# Mutating a minibinder against an NAD(P)-dependent oxidoreductase

The target is an NAD(P)-dependent oxidoreductase from Pseudomonadota.

Target sequence: MRAADAFVRSGEFQGWQPQFYGTGLDNATVGILGMGAIGLAMAERLQGWGATLQYHEAKALDTQTEQRLGLRQVACSELFASSDFILLALPLNADTQHLVNAELLALVRPGALLVNPCRGSVVDEAAVLAALERGQLGGYAADVFEMEDWARADRPRLIDPALLAHPNTLFTPHIGSAVRAVRLEIERCAAQNIIQVLAGARPINAANRLPKAEPAAC

Starting binder: ENAFERQQRESKRIIREAAEAGTVEAVVQAVRDLVDLLVESVDETDDPFEQDQIFDYGYYIFEQLYELLAEGEGTYREILERLLRRLN

In silico complex, binder last:
Amino acid sequence: MRAADAFVRSGEFQGWQPQFYGTGLDNATVGILGMGAIGLAMAERLQGWGATLQYHEAKALDTQTEQRLGLRQVACSELFASSDFILLALPLNADTQHLVNAELLALVRPGALLVNPCRGSVVDEAAVLAALERGQLGGYAADVFEMEDWARADRPRLIDPALLAHPNTLFTPHIGSAVRAVRLEIERCAAQNIIQVLAGARPINAANRLPKAEPAAC
Amino acid sequence: ENAFERQQRESKRIIREAAEAGTVEAVVQAVRDLVDLLVESVDETDDPFEQDQIFDYGYYIFEQLYELLAEGEGTYREILERLLRRLN
Repeated sequence: MRAADAFVRSGEFQGWQPQFYGTGLDNATVGILGMGAIGLAMAERLQGWGATLQYHEAKALDTQTEQRLGLRQVACSELFASSDFILLALPLNADTQHLVNAELLALVRPGALLVNPCRGSVVDEAAVLAALERGQLGGYAADVFEMEDWARADRPRLIDPALLAHPNTLFTPHIGSAVRAVRLEIERCAAQNIIQVLAGARPINAANRLPKAEPAAC
Repeated sequence: ENAFERQQRESKRIIREAAEAGTVEAVVQAVRDLVDLLVESVDETDDPFEQDQIFDYGYYIFEQLYELLAEGEGTYREILERLLRRLN
């Protein structure tokens, strides 16, 4: 609960509290990828929670700031391999687009949690879904999506319905035309899954049971 | 009555009518009508908090209906009557 509360109070995220309330930070390792204004705010809010803090940034913080915040710089691969929580705090540019890809996600501890409040295209959303589906990544929380990166011409035009429907995701899309379209697509996928199950199932009369199927892609 | 209150009232009416029919075809049509109602209800308001309530309620209906169908206990009428009780 303390970690989720501190994270919410960093000023950039809404609606992620249920996931963090269910996951304690005591004795956890928290890796912050990026240490600009957002990363520093996360580190400040995480003080006193009993977590070990580490970070990766191209230019290390000065020693006084590291000591004050209890931060230790590590390589990006080590941050993914050794963190229980991975918090993204990067701007989007040519060096950070899809930085969180299949290769980095293959390094995560089983059950690690990934949190993206920065920019959608910092992660490869298809790779995140694959890591969730194989059970390696324990969860993904975001309020940003690749489709929202308007300057990126090759951006996806929708979010993969399987990612939206995955039980280990927590999304709080911002309200707006793109965010509205995303939420509507979630609803349409849920409705279509029901219709497909009904079309393929035996009648429900008496003791009939539907198969427990994965949600179909829209 | 605001858009969210209308959505709740109309959702329950759609489900009740499908329960009275009791056929798989009626359930499928109700699901389609609920999507149409969701779109209409979101478009009736510019208030982002009300839009959030509308989306959450719509998703809750589909989540609960899927769960009840997966359990497979009873007739379609009985399943939809259980859904209505969860919406009260």

All structures and binding effects here are computed predictions; none comes from a laboratory measurement.

## The binder's helix 3

Round 1 puts Y59K/L65K into helix 3, and the result scores below the starting design. Neither version settles into a reliable placement on the target, so contacts can't explain the difference.

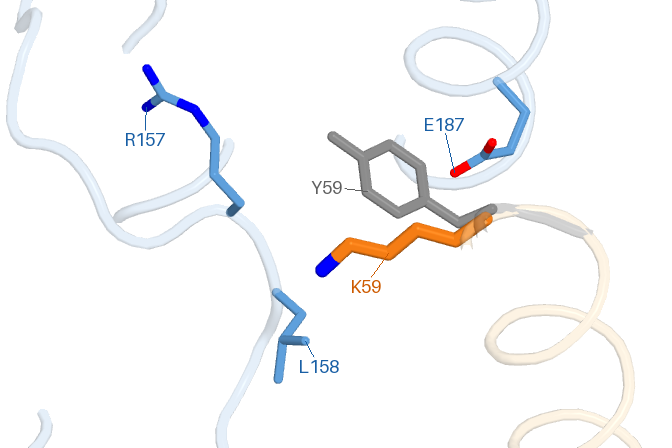
Y59K near target Arg157, Leu158 and Glu187, with the old side chain gray, the new one orange and target residues blue. These views use one predicted model apiece and draw its polar contacts as dashes; the text goes by what most predictions agree on, which may be fewer bonds.

Round 2, D52Y/G58N, is predicted to improve binding and becomes the best design so far. The binder now docks in a defined way. Tyr52 lies against target Met147, Glu148, Pro173, Ile175 and Arg183, hydrogen bonding to Glu148 and the His174 backbone, while Asn58 hydrogen bonds to target Glu187. Tyrosine plausibly suits this mixed patch by offering both a ring and a hydroxyl, though either mutation could drive the gain.

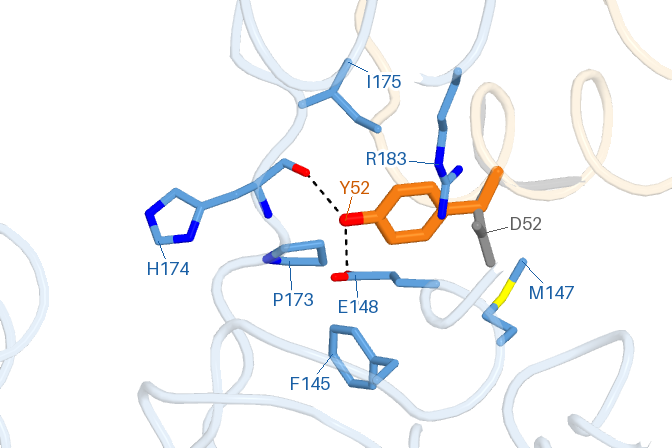
D52Y among target Met147, Glu148, Pro173, His174, Ile175 and Arg183.

## Where helices 2 to 4 meet the target

In round 3, V35F/D56A scores about level with the best design so far and is dropped. Phe35 reaches target Glu187 and Arg188, where valine made only glancing contact. Ala56 touches target Trp150 but gives up aspartate's salt bridge to Arg155, and binder Glu63 loses its bridge to Arg157. New packing may offset the lost charge pairs.

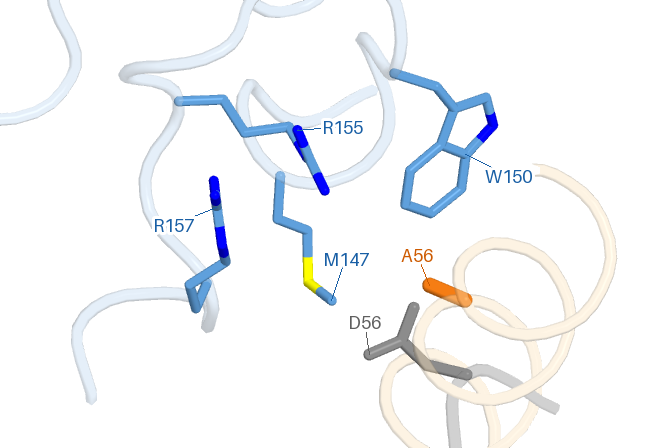
D56A with target Met147, Trp150, Arg155 and Arg157.

D43M/E67K, in round 4, is predicted to destabilize the complex and is discarded. The docking becomes uncertain. Binder Asp43 forms a salt bridge with target Arg180 that methionine cannot make, whereas Glu67 has no lasting target contact. That makes position 43 the likelier cause.

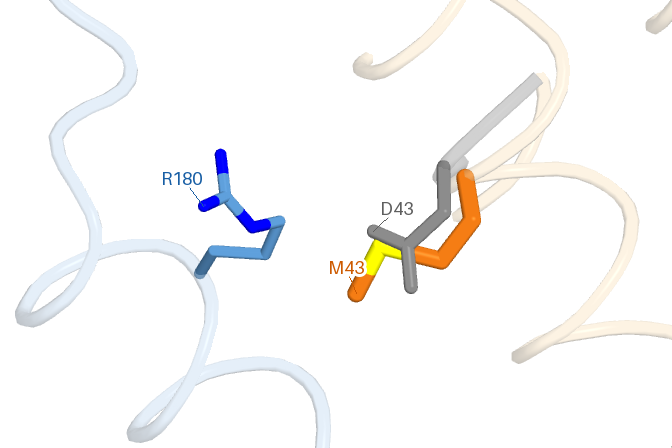
D43M beside target Arg180.

Round 5 tries V24W/V31I/F55L/F62L, which is inferior by the score and is rejected. All four original residues pack against the target: Val24 on Leu198, Val31 on Ala191 and Ile195, Phe55 on Trp150, Arg183 and Leu184, and Phe62 on Ala190, Ala191 and Ile194. The replacements are hydrophobic too, yet no dependable pose remains, which suggests that shape matters as well.

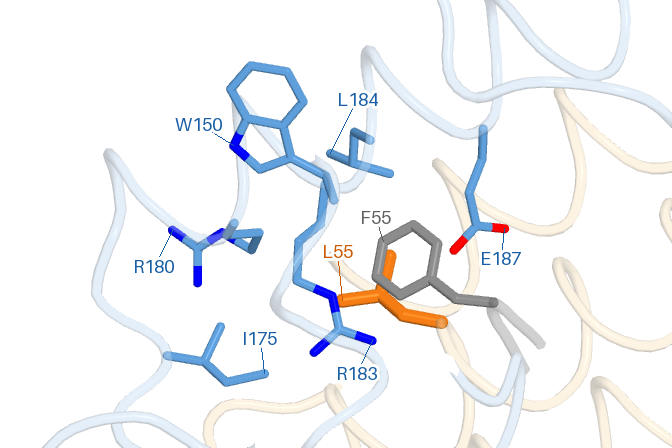
F55L near target Trp150, Arg180, Arg183, Leu184 and Glu187.

With L38M/Y59W, round 6 is predicted to impair binding, so neither mutation stays. Binder Leu38 rests on target Leu184 and Glu187, and Tyr59 on Trp150, Ile186, Glu187 and Ala190. The larger tryptophan may fit poorly, but the variant's placement is too uncertain to tell.

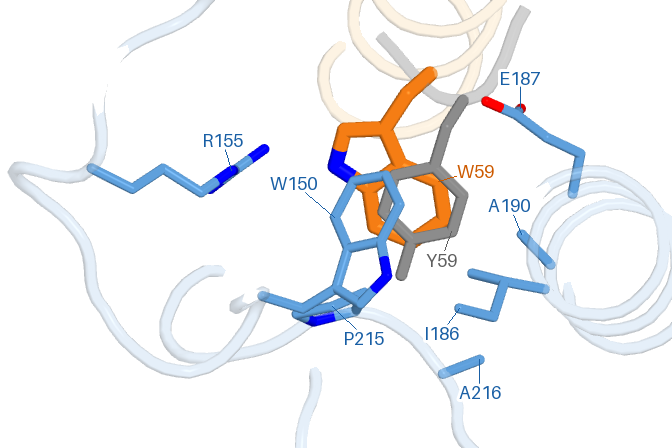
Y59W near target Trp150, Ile186, Glu187 and Ala190.

Round 7, F62I/E63I/L69F/Y76F, scores below the best design so far and is set aside. It removes the Phe62 ring and Glu63's salt bridge to target Arg157, and alters two residues that cover target Leu198. The defined pose disappears, and the blame can't be divided among the four.

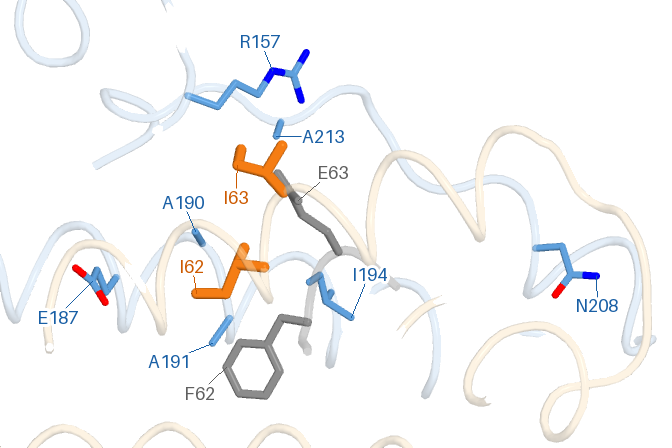
F62I and E63I with target Arg157, Ala190, Ala191 and Ile194.

## Helix 1 and the length of helix 3

Round 8 introduces Q8E/D56K, which is predicted to stabilize the complex and is carried forward. The binder shifts on the target. Glu8 in helix 1 takes over the Arg155 salt bridge from Asp56, where glutamine had no stable contact. Lys56 pairs with target Glu148, hydrogen bonds to the Asp143 backbone and packs on Trp150. The mutations look complementary, since each charge finds an opposite partner. Binder Phe4 also gains contact with Met147 and Trp150, while Tyr52 stops packing on Met147 and Glu148.

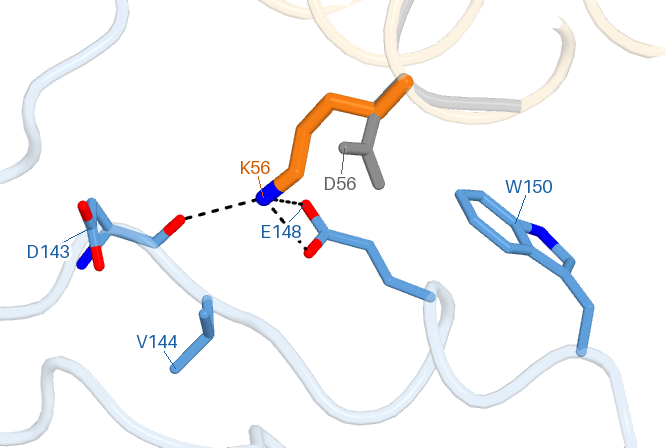
D56K with target Asp143, Val144, Glu148 and Trp150.

Y57M/Y76L leaves the score essentially unchanged in round 9 and is not kept. Met57 covers target Trp150 as tyrosine does, while Leu76 only grazes target Leu198. Neither ring appears essential.

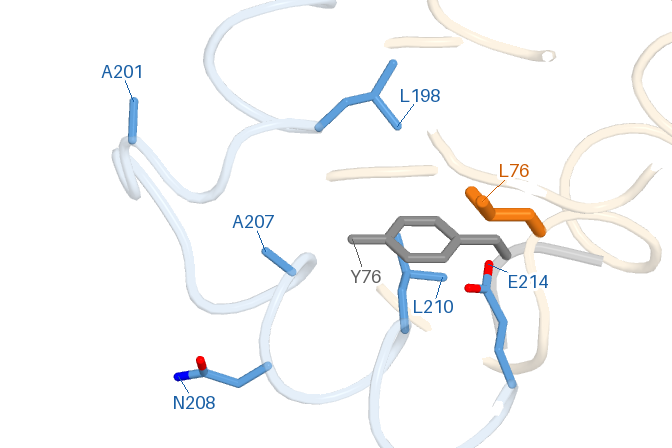
Y76L near target Leu198, Ala207 and Leu210.

Round 10, L65M/Y66N, roughly ties with the best design so far, which stands. Met65 preserves leucine's contact with target Ile194. Asn66 also touches Ile194, but loses tyrosine's reach to Asn193, Val197 and the Ala213 backbone. Those outer contacts seem to contribute little.

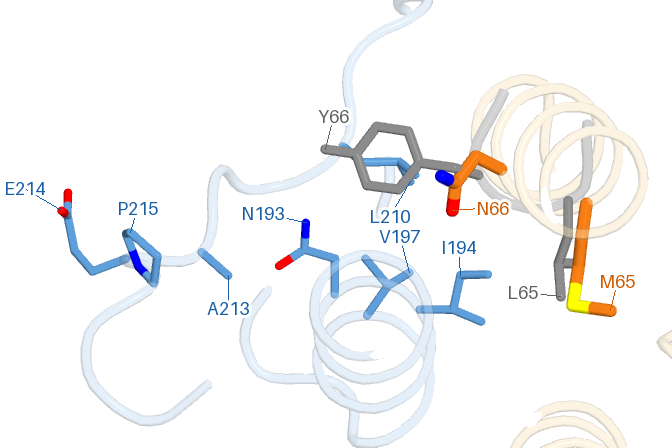
Y66N and L65M around target Asn193, Ile194, Val197 and Ala213.

In round 11, F55L/F62D is predicted to impair binding and is rejected. Leu55 holds target Arg183 and Leu184 but loses Arg180. Asp62 gives up packing on target Ala190 and Ala191 and brings a negative charge close to Glu187, and binder Asn58 loses its hydrogen bond there. Repulsion and poorer nonpolar coverage probably both hurt.

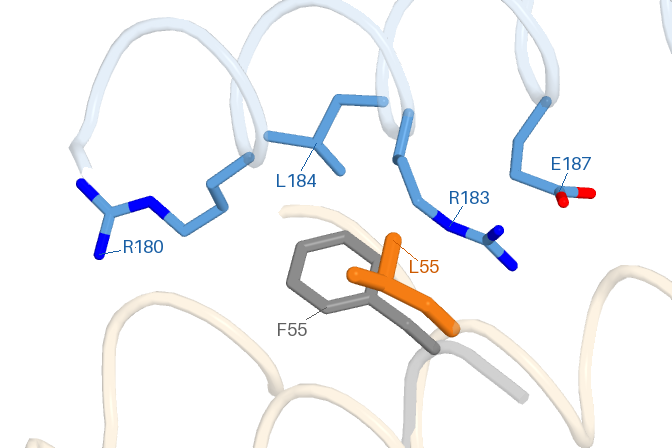
F55L beside target Arg180, Arg183, Leu184 and Glu187.

Round 12, P48E/Y59K, is superior by the score and becomes the best design so far. Like the proline before it, Glu48 only brushes the target near Pro173. Lys59 keeps the backbone hydrogen bond to target Glu187 but loses tyrosine's packing, so the contacts don't explain the gain. Y59K also appears in round 1's lower-scoring pair, a reminder that a mutation is judged together with its partner and background.

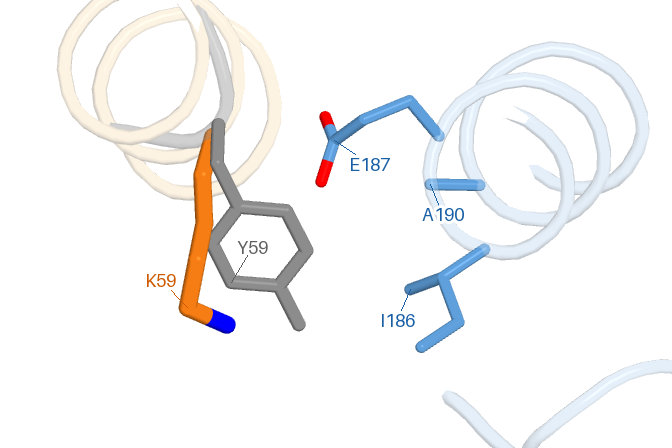
Y59K with target Ile186, Glu187 and Ala190.

V39L/Y57M/Y66N/G72A makes no appreciable difference to the score in round 13 and is dropped. Leu39 and Met57 maintain contact with target Leu184 and Trp150, respectively. Asn66 loses tyrosine's contacts with target Pro211 and Ala213, while Ala72, in a binder loop, gains Arg209 and Leu210. As in rounds 9 and 10, positions 57 and 66 look tolerant.

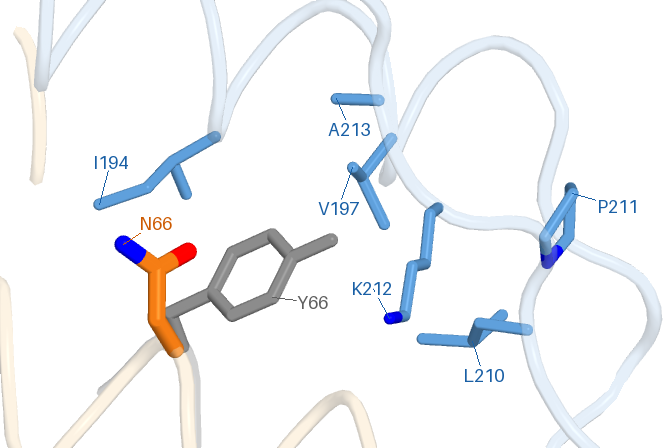
Y66N near target Ile194, Pro211 and Ala213.

## Around the target's Trp150 loop

Round 14, V24A/D33S/Q53M/N88H, scores above the best design so far and replaces it. His88 keeps asparagine's backbone hydrogen bonds to target Trp150, Arg155 and Arg157 and extends its packing across Trp150 to Ala153. Met53 trades a hydrogen bond to target Glu148 for contact with Trp150, and binder Glu8 and Arg86 gain hydrogen bonds to this loop. Ala24 largely withdraws from target Leu198, and position 33 stays out of contact. Fuller coverage of the loop is the likely benefit, though no mutation is tested alone.

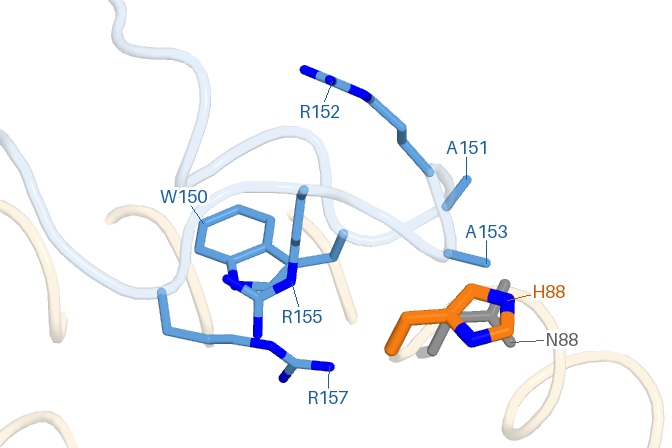
N88H against target Trp150, Ala151, Arg152, Ala153, Arg155 and Arg157.

Round 15 tests E8R/K56D/E63Q/H88Q, which scores far below the best design so far and is discarded. No reliable pose survives. In the existing arrangement, Arg8 would face target Arg155 and Asp56 would face target Glu148, turning two salt bridges into repulsions. Aspartate works at 56 before round 8, but in a different pose. Replacing His88 may add to the damage, while Glu63 no longer has a regular target partner.

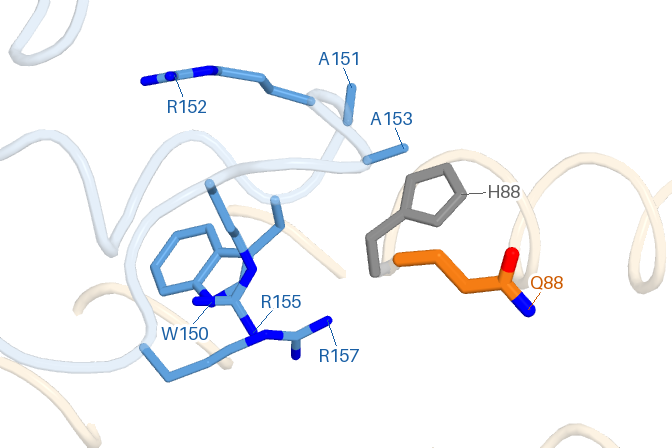
H88Q near target Trp150, Ala151, Arg152 and Ala153.

F4I/S11V, in round 16, is predicted to improve binding and is kept. Ile4 gives up most of phenylalanine's packing on target Met147 and Trp150, while binder Phe49 gains contact with Met147. Position 11 stays clear of the target. These contacts offer no clear explanation.

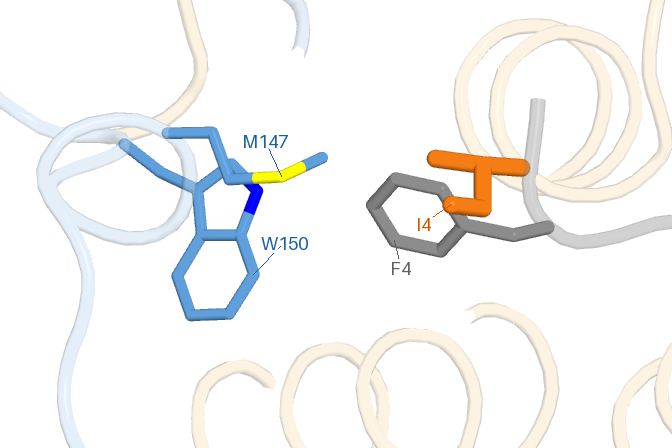
F4I beside target Met147 and Trp150.

## What the predictions favor

The best design overall combines rounds 2, 8, 12, 14 and 16. It scores far above the start and has a confidently predicted interface.

Final binder: ENAIERQEREVKRIIREAAEAGTAEAVVQAVRSLVDLLVESVDETDDEFEQYMIFKYNKYIFEQLYELLAEGEGTYREILERLLRRLH

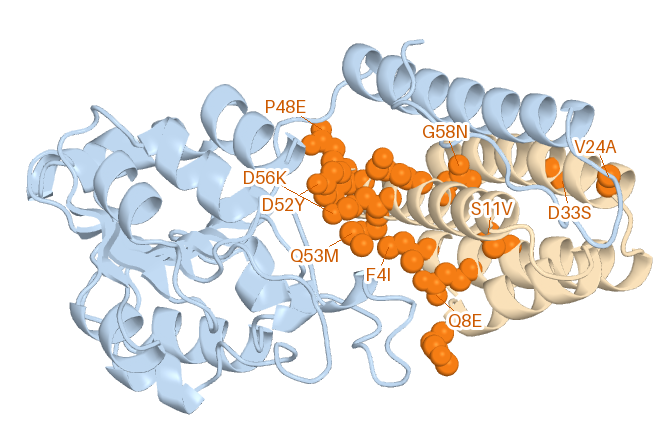
The final complex, with the target pale blue, the binder pale orange and side chains that differ from the start as orange spheres.

The predictions favor nonpolar coverage of the target helix from Leu184 to Leu198, using binder Val27, Val28, Val31, Leu38, Val39, Leu65 and Leu69. Phenylalanine is favored at 55 and 62: every variant replacing either scores lower, though always alongside other mutations.

The target's loops suit larger side chains, with binder Phe49 and Tyr52 on Phe145, Met53 on Met147, and Tyr60 and His88 on Trp150. Polar pairs complete the interface: binder Glu8 with target Arg155, Asp43 with Arg180, Lys56 with Glu148, and Asn58 with Glu187.

Binder positions 57 and 66 allow some variety. The predictions argue against reversing the charges at 8 and 56, removing the acid at 43, placing an acid at 62 beside target Glu187, or reshaping several hydrophobic contacts at once.